# Reshaping a minibinder against a DUF4219 protein

The target was the DUF4219 domain-containing protein of Austropuccinia psidii MF-1, possibly just one domain of it: MGNDFNPELSDKYKLTGSNYIDWKQRMRSLILIRGYYNMVTGQESPDKCAEQEKIDPDRKRIAYAIISLNCDIKIASHFDNKCNLNPTLLWTFLEEFYLPKTIQNQATYFSSFFLPLYLKET

The starting design was a 65-residue minibinder: MRITVYMKSMNVETEMVGDIEGDRVVVTEKSHLNSERFDVTEEEVEEISREEFIEILRRIIRASQ

Predicted structure:
């Protein structure tokens, strides 16, 4: 049971600009299995976070690594200076940047979404 | 010939520029996230066929309707 844990999704499921919705669903399951979900999503109180860090002082670093490992390598290289090894900040950044990018890239699959456009020929 | 498309979803603005030269198009896509927490710009450049670029434009126009 513990020997079968693999924190890495197959390459086709790594985060890109086109698959955030599917990626998040899989990552949520992976993070839940490790018990890091409330920390990553910012739902863990500071008092509980301090208690958990006494038991597992590497939990934030491990959660960050799991999330980063499951991003396409080009994406992973771009957020080091912006997320400062903070898994909650990384999780938030990926949603704020790649959910909109996925919407833009999958417009025909999400025809119920309104996508404002400005078209200009020069 | 140059075609520029601006797209916005939530807090991400994307500028896609297609530089058309015959049957090839150099597509530059620049995306800017500007929110209370982040100010980040990413740029991608790729070269695709004219037919592929026209199909991208058709999908974008359909999505805007």
């Amino acid at each position: 049971m513990g020997n079968d844990f693999n924190p890495e999704l197959s390459d086709k499921y790594k985060l890109t600009g086109s698959n955030y919705i599917d990626w998040k669903q899989r990552m949520r399951s992976l993070i839940l299995i490790r018990g890091y979900y409330n920390m990553v999503t910012g739902q863990e109180s500071p008092d509980k976070c301090a208690e958990q860090e006494k038991i597992d002082p590497d939990r934030k670093r491990i959660a960050y690594a799991i999330i980063s490992l499951n991003c396409d390598i080009k994406i992973a290289s771009h957020f080091d200076n912006k997320c400062n090894l903070n898994p909650t900040l990384l999780w938030t950044f990926l949603e704020e940047f790649y959910l909109p990018k996925t919407i833009q890239n999958q417009a025909t699959y999400f025809s119920s979404f309104f996508l404002p456009l400005y078209l200009k020929e020069t | 010939m140059r075609i520029t498309v601006y797209m916005k979803s939530m807090n991400v603005e994307t500028e896609m520029v297609g530089d058309i030269e015959g049957d090839r198009v150099v597509v530059t896509e620049k995306s800017h996230l500007n929110s209370e927490r982040f100010d980040v710009t990413e740029e991608e450049v790729e070269e695709i066929s004219r037919e592929e670029f026209i199909e991208i434009l058709r999908r974008i126009i359909r999505a805007s309707q």

The site had a helical part and an extended part. The binder's sheet and loops lay against target helices bearing the aromatic residues Phe93 and Phe97 and the polar residues Lys101 and Gln104. The binder's first strand paired, backbone to backbone, with the target strand running from Leu117 to Thr122, while the binder's helix touched target Ala107, Thr108 and Leu117. Below, residues numbered up to 65 always belong to the binder, and those from 74 upward to the target.

All structures and binding outcomes here were computed, and none was checked by experiment. Each mutant was made from the running best, initially the starting design, and compared with it.

## The binder's helix and the patch around target Phe93

With Arg62→Lys, the predicted interaction was essentially undisturbed. Arg62, in the binder's helix, had only grazed target Thr108, and the lysine made similarly faint contact with Ser111. Exchanging one long, positive side chain for another probably mattered little at the rim of the interface. The starting design remained the running best.

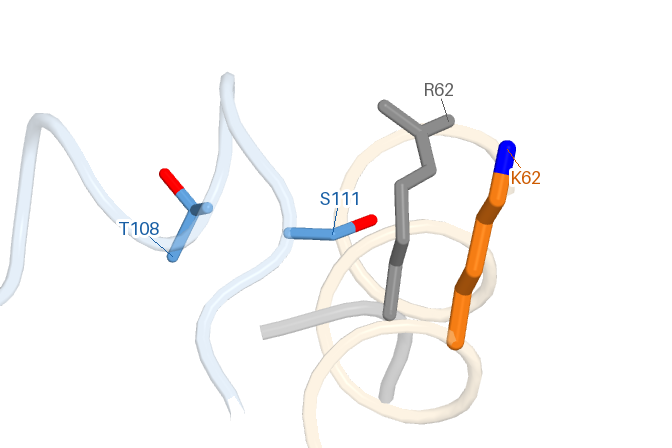
Arg62→Lys beside target Thr108 and Ser111, with the old side chain in gray, the new one in orange and target residues in blue. These views use one predicted model apiece and draw its polar contacts as dashes; only those that persist from model to model count as bonds in the text.

Relative to the running best, Val40→Phe made the predicted interaction stronger. On the binder's fourth strand, valine had reached target Lys82 and Phe93. Phenylalanine kept those contacts and added His78 and Phe97, suggesting that the larger ring filled out an aromatic patch that valine covered only partly. Elsewhere, binder Val12 gained contact with Phe97, Ile60 met Thr108, and Ala63 formed a backbone hydrogen bond with Leu115, although Glu42 lost its hydrogen bond to Tyr98. This mutant became the running best.

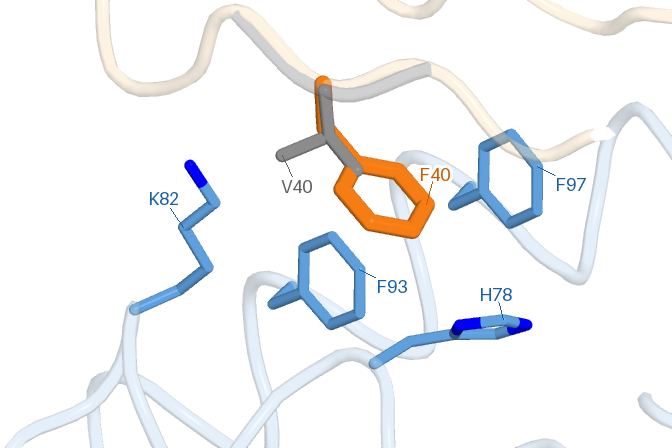
Val40→Phe with target His78, Lys82, Phe93 and Phe97.

What Phe38→Tyr produced was weaker predicted binding. From a binder loop, Phe38 had rested against target Leu89, Thr92, Phe93 and Glu96. Tyrosine formed hydrogen bonds to the backbone of Leu89 and Phe93 but gave up the packing against Leu89. A hydroxyl must shed water to enter an interface, and the new bonds may not have repaid that cost. Phe38 stayed.

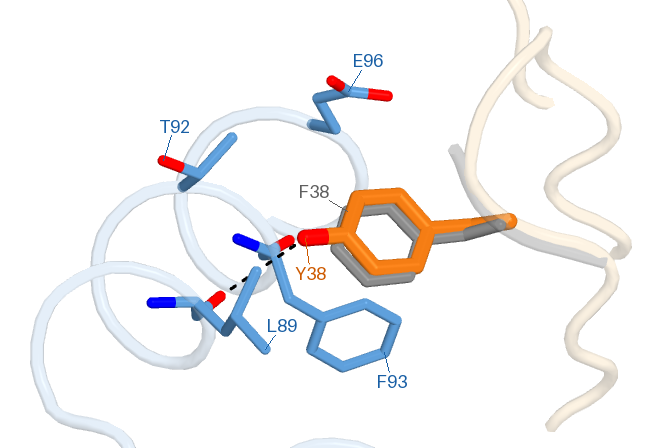
Phe38→Tyr with target Leu89, Thr92, Phe93 and Glu96.

## Across the binder's sheet and loops

Put simply, Met1→Ile + Val12→Ile was predicted to make the binder stick far less tightly. At the binder's tip, Ile1 settled against target Glu121, which methionine had only brushed. On the second strand, Ile12 still touched Phe97 and Pro100 but lacked the hydrogen bond from its backbone to Gln104. Binder Met7, Ser9 and Ile60 also lost contacts. The extra bulk at position 12 may have nudged the sheet, though neither swap was tested alone. Both were dropped.

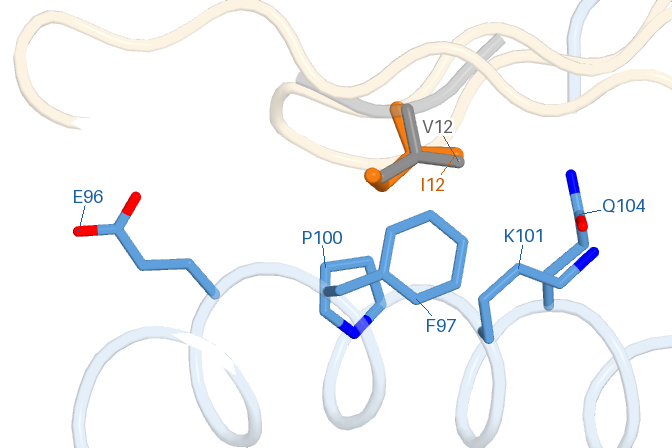
Val12→Ile with target Glu96, Phe97, Pro100, Lys101 and Gln104.

For Thr14→Ala + Phe38→Tyr + Glu42→Lys, the computed verdict was greatly weakened binding. The mutant could not be placed reliably on the target, so only the old contacts offered clues. Alanine removed the hydroxyl of Thr14, a hydrogen-bond partner of target Gln104. Lysine reversed the charge of Glu42, which had bonded to His78, and Tyr38 had already been unfavorable alone. Any of these could have contributed, and none was kept.

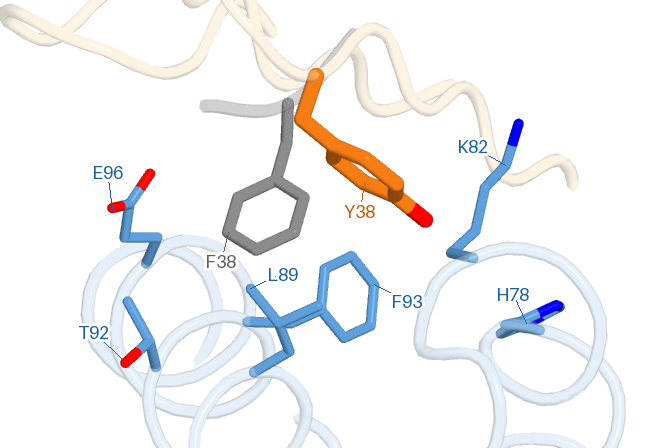
Phe38→Tyr, with the mutant laid onto the earlier design's pose, near target His78, Lys82, Leu89, Thr92, Phe93 and Glu96.

The thing to know about Ser9→Leu + Arg37→Lys + Ile60→Met is that it strengthened the modelled interaction. Ser9, on the first strand, had touched target Pro100 and Gln104. Leucine also reached Ile103, Leu115 and Pro116, a nonpolar surface suited to its branched hydrocarbon side chain. Lys37 made less contact with Thr92 than arginine had, and Met60, in the helix, kept Thr108 but let go of Leu117. Binder Met7 picked up Leu117, while Val12 lost its backbone bond to Gln104, so that bond was evidently dispensable here. Leu9 offered a plausible explanation, but its effect was never isolated. All three swaps entered the running best.

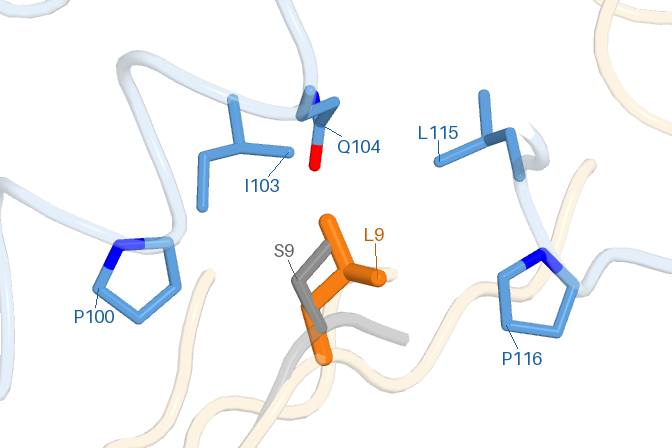
Ser9→Leu with target Pro100, Ile103, Gln104, Leu115 and Pro116.

Due to Phe38→Ser, the predicted interaction was severely undermined, and no dependable bound arrangement emerged. Serine is too small to cover the surface that phenylalanine had occupied across target Leu89, Thr92, Phe93 and Glu96. Together with the tyrosine result, this suggested that the loop position needed both bulk and a nonpolar tip. The swap was discarded.

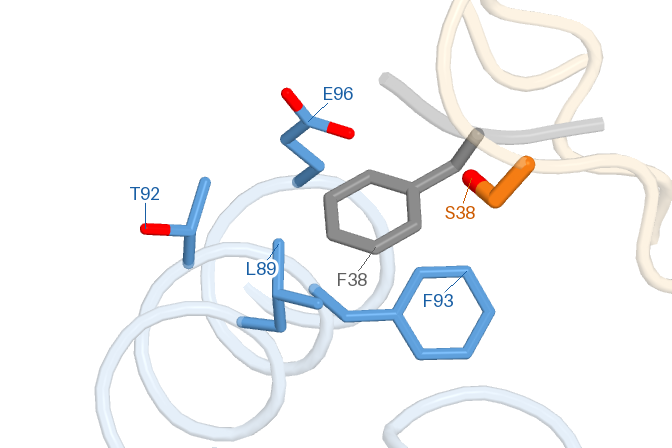
Phe38→Ser with target Leu89, Thr92, Phe93 and Glu96.

Compared with the running best, Arg2→Gln + Glu21→Ser + Lys30→Arg made the predicted interaction neither stronger nor weaker. Position 2 bonded to target Thr122 through its backbone, which glutamine did as well. Position 21, in a loop, and position 30, on the third strand, had no lasting contact with the target before or after. Binder Met1 gained contact with Glu121 without evident benefit, and the running best stood.

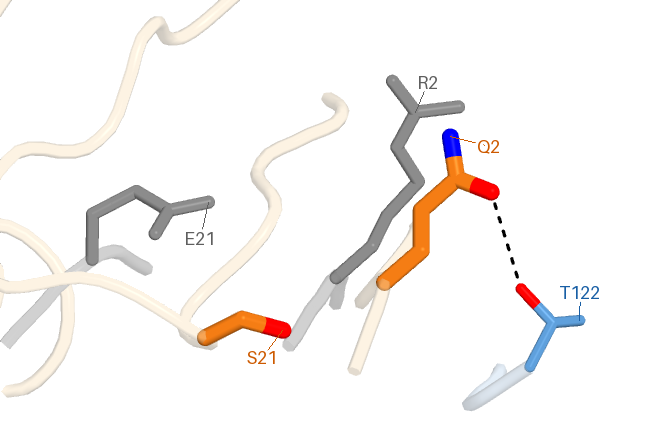
Arg2→Gln and Glu21→Ser, with target Thr122.

Met10→Gly + Phe40→Ala produced much weaker predicted binding. In its loop, Met10 had lain against target Leu99 and Pro100, and glycine held neither. Ala40 still touched Lys82, Phe93 and Phe97 but no longer reached His78. Both swaps removed nonpolar surface, and glycine may also have loosened the loop. A new salt bridge from binder Glu42 to Lys101 did not compensate, and the mutant was set aside.

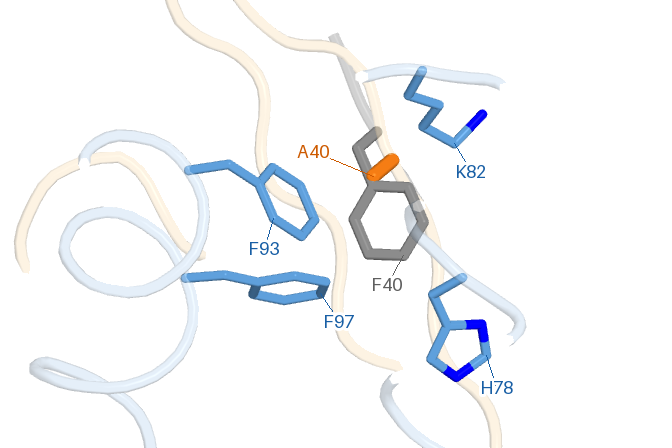
Phe40→Ala with target His78, Lys82, Phe93 and Phe97.

In plain terms, Val12→Phe + Leu33→His + Lys37→Leu gave a binder expected to stick far less tightly. Its position on the target was too uncertain for new contacts to be read. Val12 had fitted against target Phe97 and Pro100, where a ring might be crowded. Leu33, on the third strand, had covered Phe93, Glu96 and Phe97, a largely aromatic surface that may suit polar histidine poorly. Lys37 had merely skimmed Thr92. None of the swaps was carried forward.

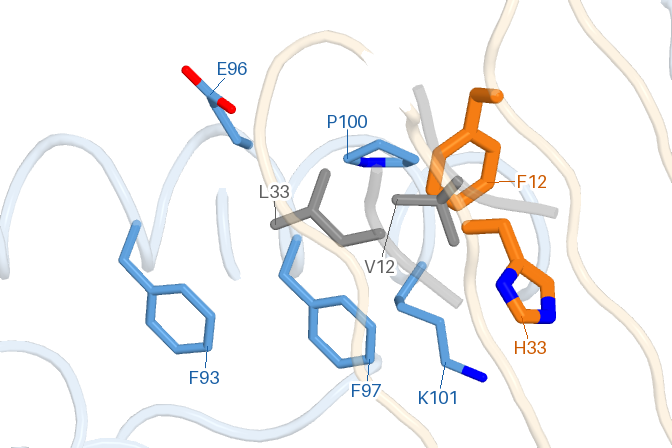
Val12→Phe and Leu33→His, laid onto the earlier design's pose, with target Phe93, Glu96, Phe97, Pro100 and Lys101.

The call on Val12→Thr + Leu33→His was a large loss of predicted binding, again without a trustworthy placement. Threonine is about the size of valine but replaces a methyl group with a hydroxyl, so both swaps brought polarity to positions facing target Phe97. His33 was shared with the previous mutant and may have harmed both, but position 12 changed each time too. Val12 and Leu33 stayed.

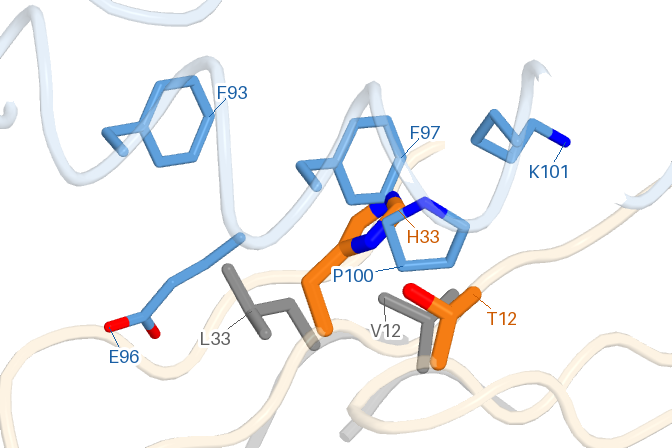
Leu33→His and Val12→Thr, laid onto the earlier design's pose, with target Phe93, Glu96, Phe97, Pro100 and Lys101.

## The paired strands, the aromatic patch and the rim

The main point about Tyr6→Arg + Ile48→Val is that it weakened the predicted interaction. Tyr6, on the first strand, had both leaned on target Tyr118 and bonded to its backbone, whereas arginine made no stable contact. The binder shifted, losing the backbone bonds from Arg2 to Thr122 and from Thr4 to Lys120, along with the contact between Val5 and Leu119. Position 48, on the fourth strand, stayed out of the interface. The tyrosine ring may therefore have helped hold the paired strands together, although an indirect effect of Val48 could not be excluded. Neither swap was kept.

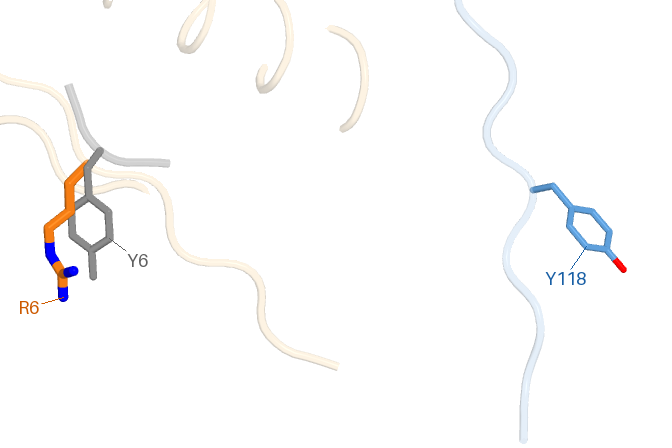
Tyr6→Arg with target Tyr118.

Owing to Phe40→Tyr + Ala63→Val, the modelled interaction was undermined. Tyr40 retained the ring's packing partners and added a hydrogen bond to target His78, and binder Glu42 regained its bond to Tyr98. In the helix, Val63 touched Ser111 and Phe113, giving up alanine's contact with Ala107 and its backbone bond to Leu115. Either burying the hydroxyl or placing a bulkier, less helix-friendly residue at position 63 could have outweighed the new bonds. The running best was unchanged.

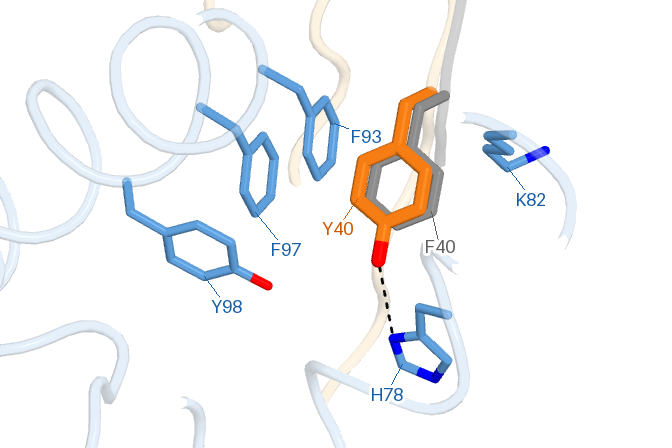
Phe40→Tyr with target His78, Lys82, Phe93, Phe97 and Tyr98.

Relative to the running best, Met10→Phe left the predicted interaction about as strong as before. The ring kept methionine's contacts with target Leu99 and Pro100 and added Ile103. This loop position seemed to accept either large nonpolar side chain, with no clear reward for the extra reach. Met10 was retained.

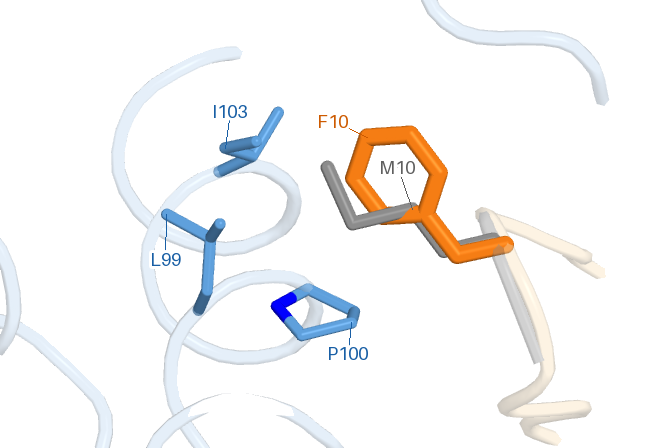
Met10→Phe with target Leu99, Pro100 and Ile103.

What Ile61→Val produced was essentially unaltered predicted binding. From the helix, isoleucine had pressed against target Leu119, while the shorter valine only brushed Leu117 and Leu119. That packing apparently contributed little, and Ile61 stayed.

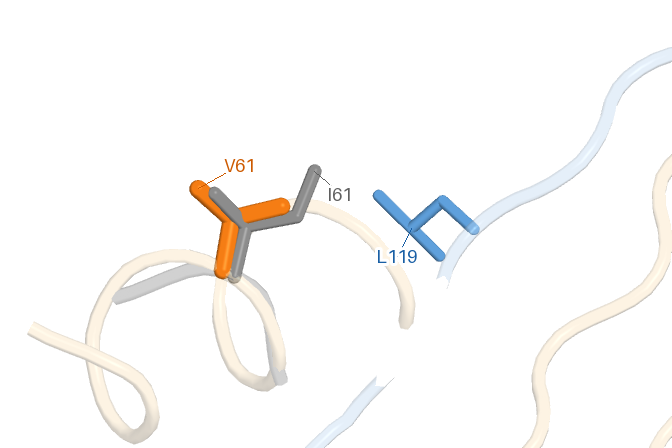
Ile61→Val with target Leu119.

Put simply, Glu21→Ser + Arg62→Lys was predicted to make the binder stick more tightly. Neither the loop position nor the helix position held a consistent target contact, before or after. Binder Met1 gained contact with Glu121, but it had also done so in the earlier, neutral mutant containing Ser21, and Lys62 alone had been neutral in the starting design. The contacts did not explain this gain. The pair joined the running best.

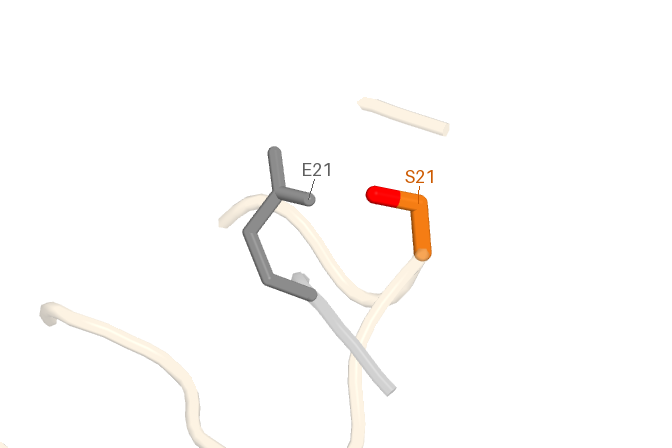
Glu21→Ser, with the old binder laid onto the new pose and no target residue close enough to be drawn.

## Around target Lys101 and Gln104

For Tyr6→Arg + Thr14→Asn + Ser64→Leu, the prediction was much weaker binding than for the running best. Asn14 preserved the second strand's hydrogen bond to target Gln104. However, Arg6 again lost hold of Tyr118, and Leu64, in the helix, lost serine's contact with Leu117. The binder moved, and Met1, Val5 and Met7 shed contacts, while Glu42 gained a salt bridge to Lys101. A second disturbance of the first strand alongside Arg6 supported a role for Tyr6 without isolating it. The mutant was dropped.

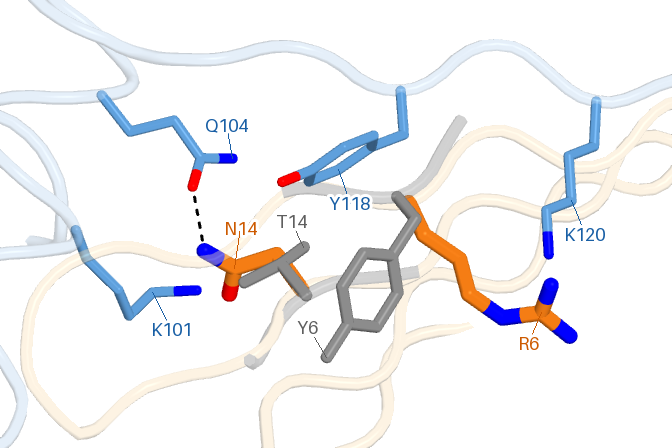
Tyr6→Arg and Thr14→Asn with target Lys101, Gln104, Tyr118 and Lys120.

The thing to know about Glu29→Pro + Glu44→Gln is that it sharply weakened the computed interaction, leaving the bound arrangement unresolved. Glu29, on the third strand, had formed a salt bridge with target Lys101 and a hydrogen bond with Gln104. Proline removes that charge and lacks the backbone hydrogen used in sheet pairing, so it may also have distorted the binder. Glu44, on the fourth strand, had scarcely reached Lys74 and seemed the less likely cause. Both glutamates stayed.

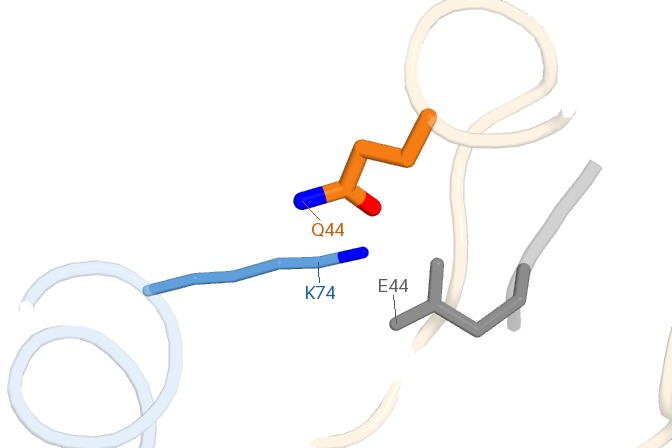
Glu44→Gln, laid onto the earlier design's pose, with target Lys74.

Due to Glu29→Leu + Phe40→Val, the predicted interaction was greatly undermined. Leucine could not reproduce glutamate's bonds to target Lys101 and Gln104, and valine gave up His78 and Phe97, reversing the earlier gain at position 40. Contacts from binder Met1, Arg2 and Tyr6 to the target strand were lost too. Binder Glu42 and Glu44 formed salt bridges with Lys101, but these substitutes did not rescue the mutant, which was discarded.

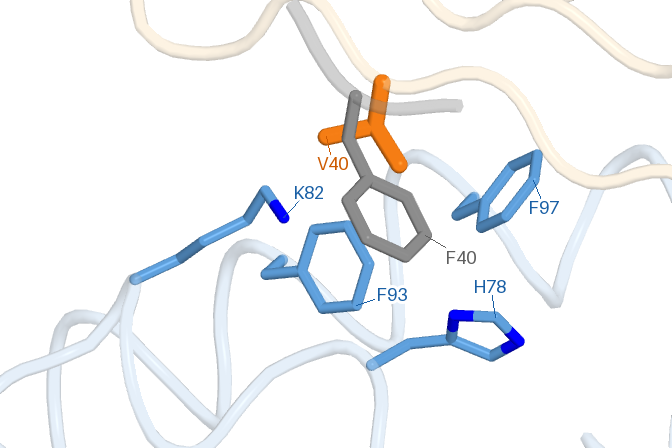
Phe40→Val with target His78, Lys82, Phe93 and Phe97.

## The interface as a whole

The overall best design carried Ser9→Leu + Glu21→Ser + Arg37→Lys + Val40→Phe + Ile60→Met + Arg62→Lys. Its predicted binding was far better than that of the starting design, and its interface was modelled with confidence.

Final sequence: MRITVYMKLMNVETEMVGDISGDRVVVTEKSHLNSEKFDFTEEEVEEISREEFIEILRRMIKASQ

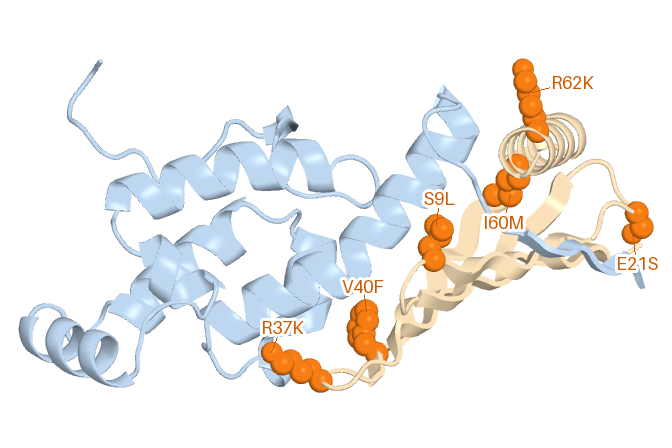
The whole final complex, with the target in pale blue, the binder in pale orange and the side chains that differ from the start as orange spheres.

The predictions favored nonpolar cover for the patch around target Phe93 and Phe97. The clearest evidence came from single swaps: phenylalanine outperformed valine at binder position 40, and both tyrosine and serine at position 38. Combined swaps pointed, less firmly, to leucine at 33, compact valine at 12, and sizeable nonpolar residues at 9 and 10 around target Pro100.

They also favored designs that kept glutamate at 29 opposite target Lys101 and Gln104, tyrosine at 6 beside the paired target strand, and small alanine at 63, though these too were tested only in combination. Positions 2, 30, 61 and 62 tolerated the modest swaps tried, and serine at 21 with lysine at 62 helped for no visible reason.

On these predictions, the changes to avoid were shrinking the rings at 38 and 40, adding polar groups against the aromatic patch, and disturbing the strand pairing. New hydrogen bonds or salt bridges did not rescue the mutants that did so.